Interface mutants of a minibinder against a Phascolarctobacterium conserved domain protein

The target was a conserved domain protein from Phascolarctobacterium, possibly a single domain of it: MSLTEQEKLGVMLFHKRNQLGLRQADVAKRIHMQTPTISTYECGVVKNITLATRIKIAQVLDLSLEEILYDSEKDCLKLRRLKE

The starting design was a 93-residue minibinder: SFRKKFREKAKAVKKILDKLSDKELDRFDEYYEDLSKEAEKIVKKVPKKKRKIVRAFLQLQALAFNIVIVVGSKDAAKLANEIGDIIKEIIND

Computed backbone of the complex, before any changes:
């Protein structure tokens, strides 16, 4: 089974946010977005999240640029199973 | 390996990005679309097996260029050039 780029990003965002004990609303407030927008990013349904938006989210969630720009499908599949 | 080189350059770029204000980061939206379009033109000319790593390096380079445009960082300019050299190395590999 293969994950899309937006699905890989969504899984990573969900995992990191929960590791930090943050709510979706906390992330949304920090980057001036609405909570439903963060939810759609984590669900993996938004195909064209801009690079600038990815950077702001990475700063809030302490994600590396490697995690944001170059993902590992195997690691994302493992994280997705934990979310389920 | 090129993946290790990506990690090293990504860390260096992030250290500079983390110093920028939200207002400075918002200015990245002014330039990102054009840089992204140019990056995809380059990616389309690359063999399919190399596209993932080349796209990643091009996106990282675009971040470094945006830093140069927004704040004039000499460190970001140096990184952008180094990333460019790595991209050439990958394509010619």
């Amino acid at each position: 089974m293969s994950l899309t780029e937006q699905e890989k990003l969504g899984v990573m965002l969900f995992h990191k946010r929960n590791q930090l004990g943050l709510r979706q609303a906390d992330v949304a407030k920090r980057i001036h977005m609405q909570t439903p927008t963060i939810s759609t990013y984590e669900c993996g349904v938004v195909k064209n999240i801009t690079l600038a938006t990815r950077i702001k989210i990475a700063q809030v969630l302490d994600l590396s640029l490697e995690e944001i720009l170059y993902d590992s499908e195997k690691d994302c599949l493992k994280l997705r199973r934990l979310k389920e | 390996s090129f993946r290790k080189k990506f990690r090293e350059k990504a860390k260096a770029v992030k250290k500079i990005l983390d110093k920028l204000s939200d207002k400075e980061l918002d200015r990245f939206d002014e330039y990102y679309e054009d840089l992204s379009k140019e990056a995809e033109k380059i990616v389309k000319k690359v063999p399919k097996k190399k596209r993932k790593i080349v796209r990643a390096f091009l996106q990282l380079q675009a971040l470094a260029f945006n830093i140069v445009i927004v704040v004039g960082s000499k460190d970001a300019a140096k990184l952008a050039n180094e990333i460019g050299d790595i991209i050439k190395e990958i394509i010619n590999d």

The site comprised target L51, I55, L65, L69 and Y70, a largely hydrophobic surface accompanied by the charged K56 and E66, and three binder helices lay against it. All structures and binding effects described here were predicted by computation, not measured. Each mutant was made from, and compared with, the best design so far, termed the reference.

(1) The first mutant combined R3V, V13M and D29H. Binder R3 had formed a salt bridge with target E66 and touched Y70, V13 had rested on target L65, and D29 had grazed target T50 and A52. The mutant ranked far below the reference in predicted binding, and no reliable complex emerged. Losing the salt bridge may have contributed, but the changes were not separated.

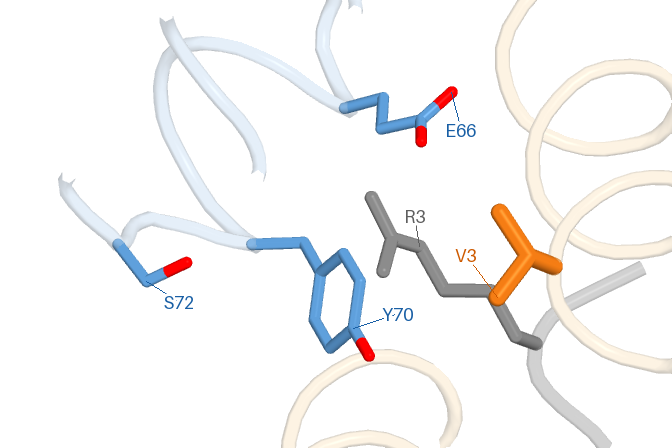
R3V with target E66, Y70 and S72, showing the old side chain in gray, the new in orange and target residues in blue. Only one of the repeated predictions is pictured each time, with dashes for its possible hydrogen bonds; the text follows the consensus of the predictions, so the two can differ.

(2) K14Y and D29Y replaced a helix 1 lysine lying against target L65 and the helix 2 aspartate near target T50 and A52. The pair was predicted to be highly detrimental to binding. The binder could not be placed with confidence, perhaps because one or both rings were too bulky.

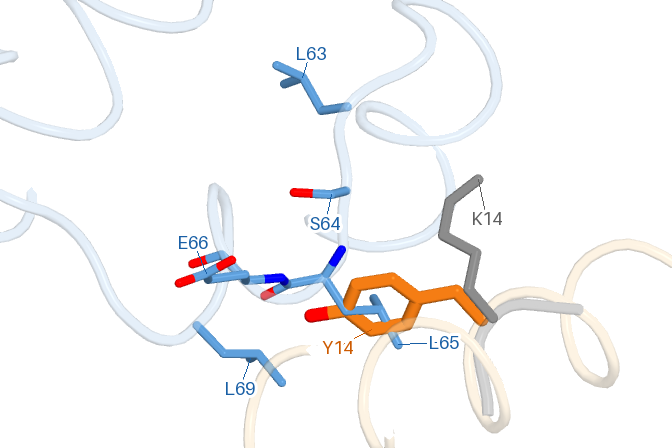
K14Y overlaid on the earlier pose, near target S64, L65 and E66.

(3) L60E put a carboxylate on helix 3, where leucine had contacted target L69. Computed binding strength shrank sharply. No dependable pose remained, probably reflecting the cost of burying a charge against a hydrophobic side chain.

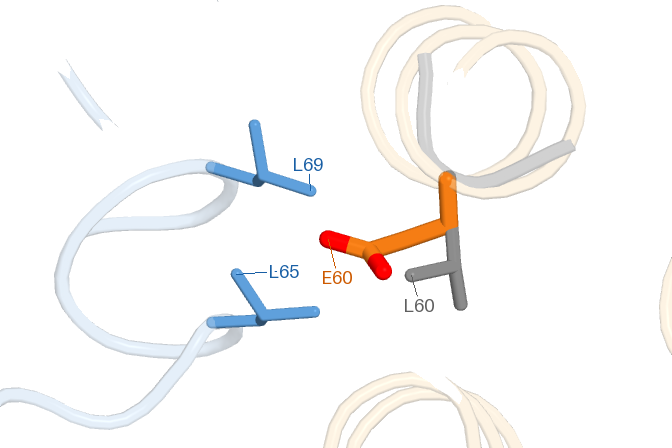
L60E overlaid on the earlier pose, with target L65 and L69.

(4) F6E and L17M altered helix 1, where F6 had packed against target E66, L69 and Y70, and L17 against target I55 and L65. Swapping them in left a much weaker predicted binder, without a convincing pose. An acid in place of the ring beside target E66 was the likelier cause, although neither change was tested alone.

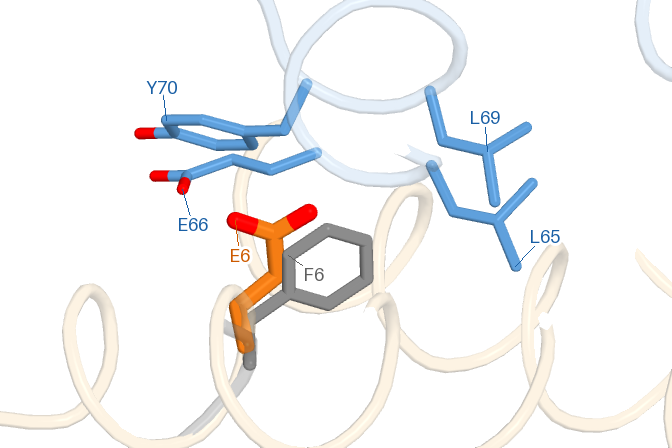
F6E overlaid on the earlier pose, with target E66, L69 and Y70.

(5) Y32D replaced a helix 2 tyrosine that had leaned on target T50 and L51. Modelled binding strength seemed higher than for the reference, and the change was kept. D32 still touched target L51, and binder D18 gained a hydrogen bond to target Q59. A small polar residue may have let the binder settle more favorably.

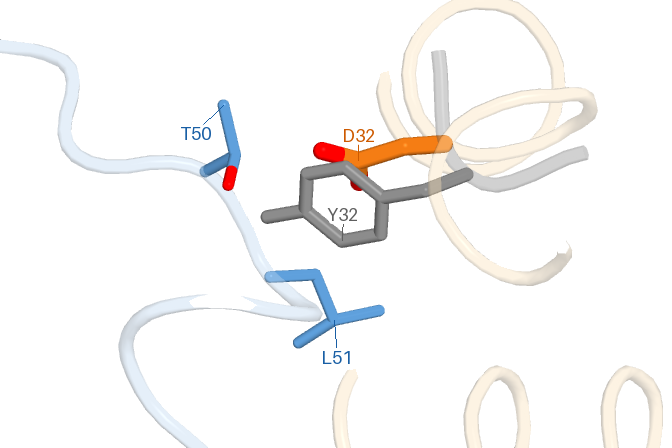
Y32D beside target T50 and L51.

(6) Q59N shortened a glutamine on binder helix 3 that had rested on target L69. The mutant ranked below the reference as a predicted binder. Asparagine only brushed that leucine, suggesting that the extra methylene was needed for reach.

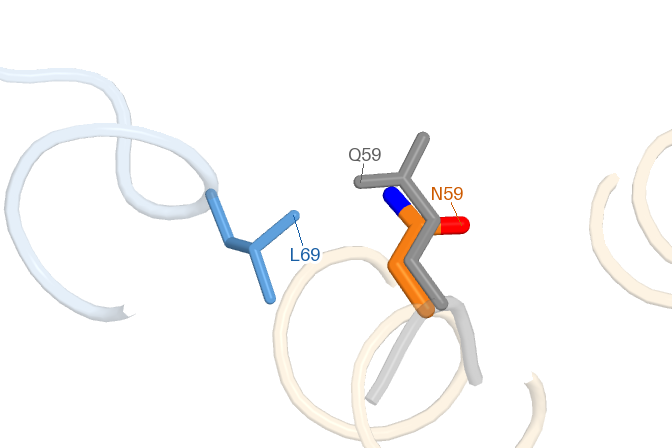
Binder Q59N beside target L69.

(7) F28L removed a helix 2 ring that had packed against target I55. For binding, the change was computed to be detrimental. Leucine scarcely reached target L51 and I55, and binder Q59 and L63 lost contact with target L69 and L65, respectively. The ring may therefore have braced the wider interface.

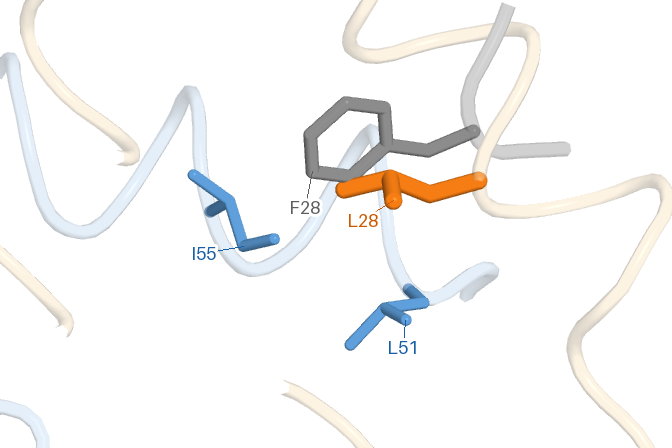
F28L with target L51 and I55.

(8) F6Y added a hydroxyl to the ring seated among target E66, L69 and Y70. Predicted binding strength fell steeply. Tyrosine retained only the E66 contact, and binder Q59 and L60 both came away from target L69. The pocket apparently could not accommodate an added polar group.

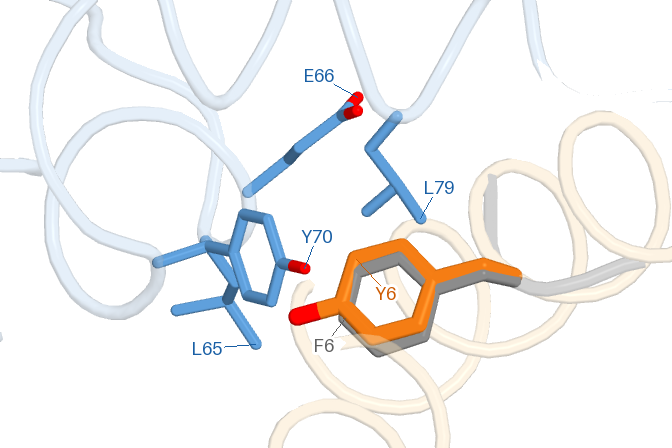
F6Y with target L65, E66, Y70 and L79, the old binder overlaid on the new pose.

(9) K14E, D18K and D22F were made together; the old residues had touched target L65, hydrogen-bonded to target Q59 and lain against target K56, respectively. The result was a stronger predicted binder, which became the reference. E14 kept its contact, K18 only skimmed target Q59, and F22 met target I31 as well as K56. Binder D32 and Q59 gained hydrogen bonds to the target L51 backbone and target R54, respectively. Added hydrophobic packing may have helped, but no single change could be credited.

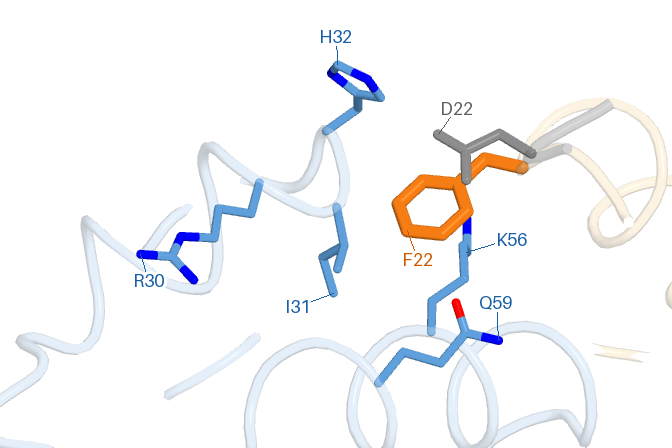
D22F near target I31, K56 and Q59.

(10) E14W placed an indole where glutamate had touched target L65. Predicted binding appeared weaker than for the reference. Tryptophan spread over target A58, Q59 and L65, but the hydrogen bonds just gained by binder D32 and Q59 disappeared. Despite new backbone hydrogen bonds to target Q59, its bulk probably shifted the binder unfavorably.

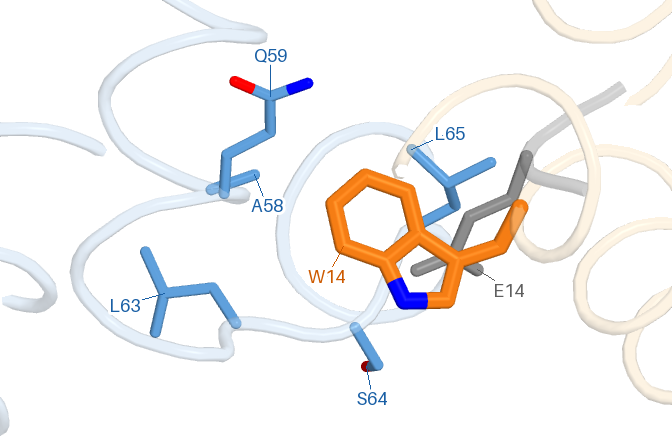
E14W near target A58, Q59 and L65.

(11) L17W enlarged a helix 1 residue lying against target I55 and L65. The mutant ranked below the reference in modelled binding. Tryptophan additionally reached target A58 and Q59, but binder L25, D29 and L63 lost contacts with target I55, T50 and L51, respectively, as though the ring had displaced its neighbors.

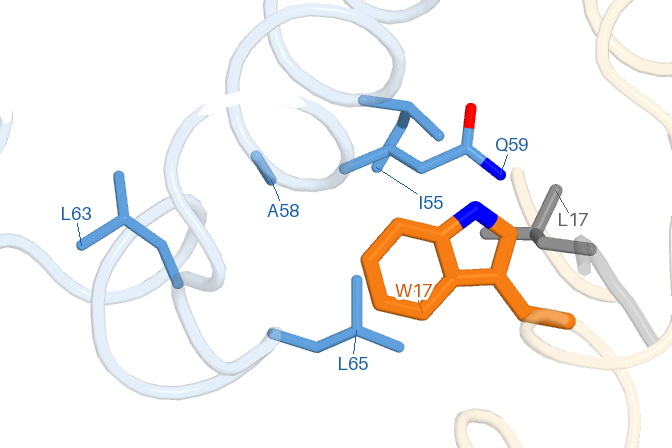
L17W among target I55, A58, Q59 and L65.

(12) L25I moved the branch point of a helix 2 side chain resting on target I55. The change was predicted to benefit binding and was carried forward. Isoleucine touched both target A52 and I55, while binder E14 and D29 gained hydrogen bonds to the backbone of target L65 and L51, respectively. A closer fit seemingly outweighed the hydrogen bonds lost by binder D32 and Q59.

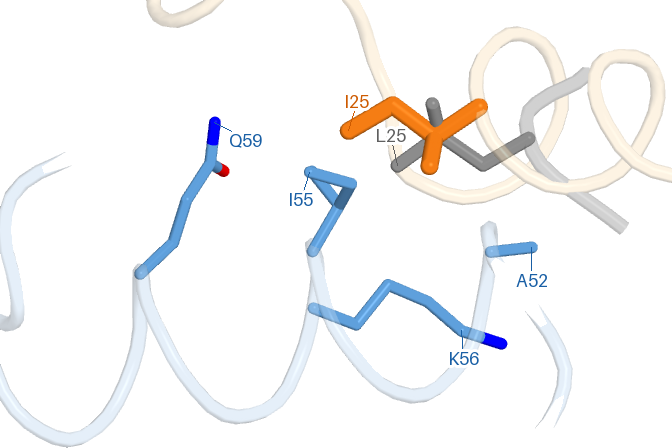
L25I beside target A52, I55 and K56.

(13) R7K exchanged a helix 1 arginine that had packed and formed a salt bridge with target E66. Computed binding strength persisted at about the same level, and the reference retained arginine. Lysine kept the packing without the bridge, suggesting that this ion pair contributed little.

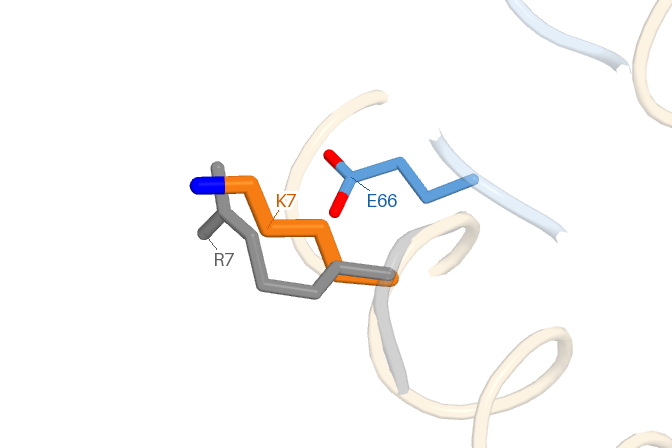
R7K beside target E66.

(14) D32L made the residue adjoining target L51 hydrophobic. The swap left a weaker predicted binder. Leucine made only marginal contact there, and binder E14 parted from target S64. Together with the earlier tyrosine, this suggested that the position preferred a small polar side chain.

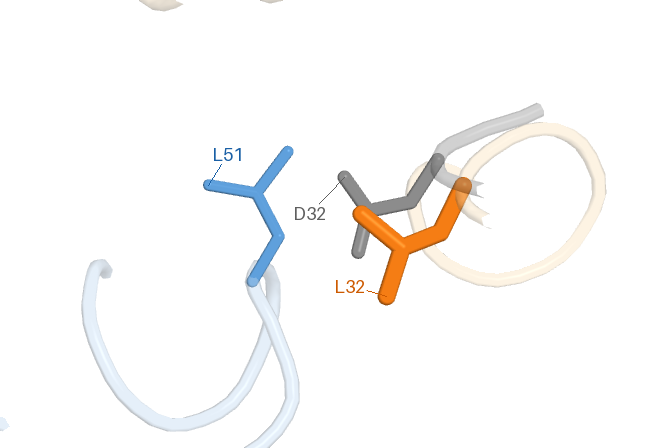
D32L beside target L51.

(15) A10G and I25Y replaced an alanine that had lightly touched target L65 and E66 and the isoleucine on target A52 and I55. Expected binding strength was far lower than for the reference. Tyrosine left target A52 and lay on target I55, K56 and Q59, hydrogen-bonding to the last, while glycine grazed target L65. Either the ring's bulk or a loosening of helix 1 by glycine could have been responsible.

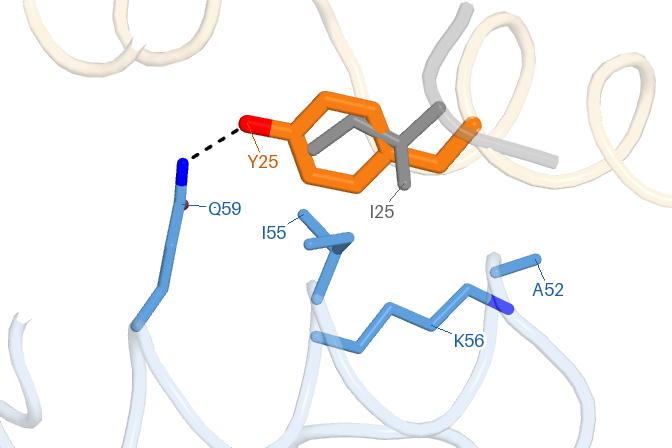
I25Y with target A52, I55, K56 and Q59.

(16) D34E altered a helix 2 residue without stable target contacts, and L63I a helix 3 residue on target I55 and L65. The mutant ranked above the reference in predicted binding and replaced it. E34 still lacked a steady partner, whereas I63 contacted target L51 and I55. This repacking was the more plausible cause, though it was not isolated.

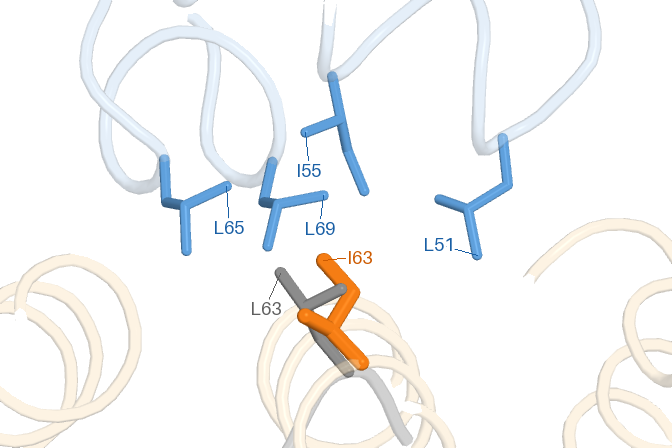
Binder L63I among target L51, I55, L65 and L69.

(17) E14W was made again, now replacing a glutamate that touched target S64 and L65 and hydrogen-bonded to the latter's backbone. The predicted effect on binding was strongly detrimental. Tryptophan again covered target A58, Q59 and L65. Its inability to accept that hydrogen bond may explain the larger penalty in this background.

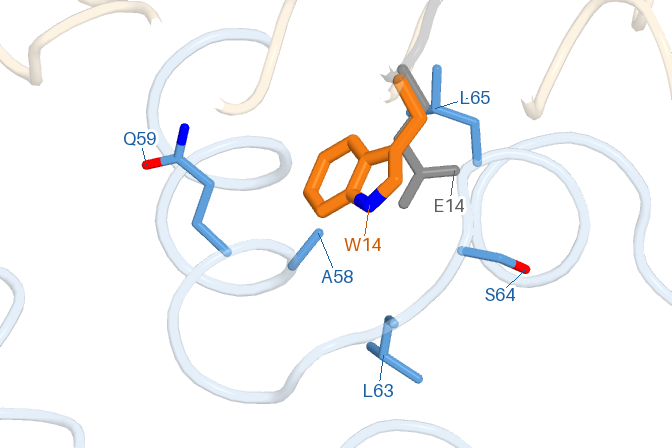
E14W near target A58, Q59, S64 and L65.

The best design was mutant 16, which carried K14E, D18K, D22F, L25I, Y32D, D34E and L63I. It had a confidently modelled interface and ranked far above the start in predicted binding. Its sequence was: SFRKKFREKAKAVEKILKKLSFKEIDRFDEYDEELSKEAEKIVKKVPKKKRKIVRAFLQLQAIAFNIVIVVGSKDAAKLANEIGDIIKEIIND

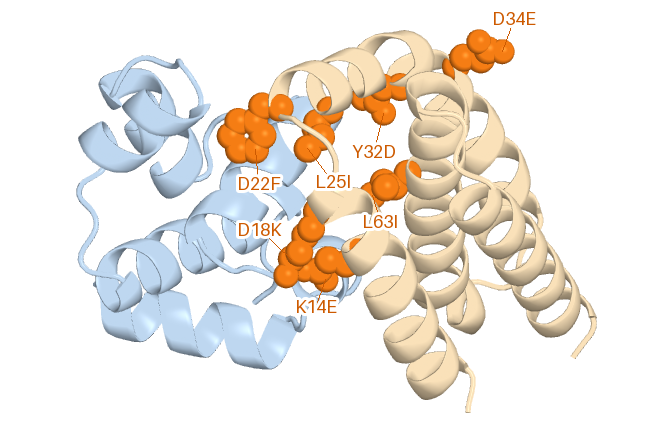
The final complex, with the target in pale blue, the binder in pale orange and side chains differing from the start as orange spheres.

Overall, the predictions favored closely fitted hydrophobic side chains on the binder: phenylalanine at 6 against target L69 and Y70, leucine at 60 against target L69, and leucine at 17, isoleucine at 25 and phenylalanine at 28 around target I55. Binder F22 and I63 extended this surface, though each was tested only in combination.

Around that core, the favored binder had aspartate at 32, glutamine rather than asparagine at 59, and carboxylates at 14 and 29 hydrogen-bonding to the target backbone. Binder R3 and D26 paired with target E66 and K56, respectively, and either arginine or lysine served at 7. The predictions disfavored added polarity at binder positions 6 and 60, a smaller side chain at 28, bulky hydrophobic residues at 32, and tryptophan at 14 or 17, which gained local contacts at the expense of others.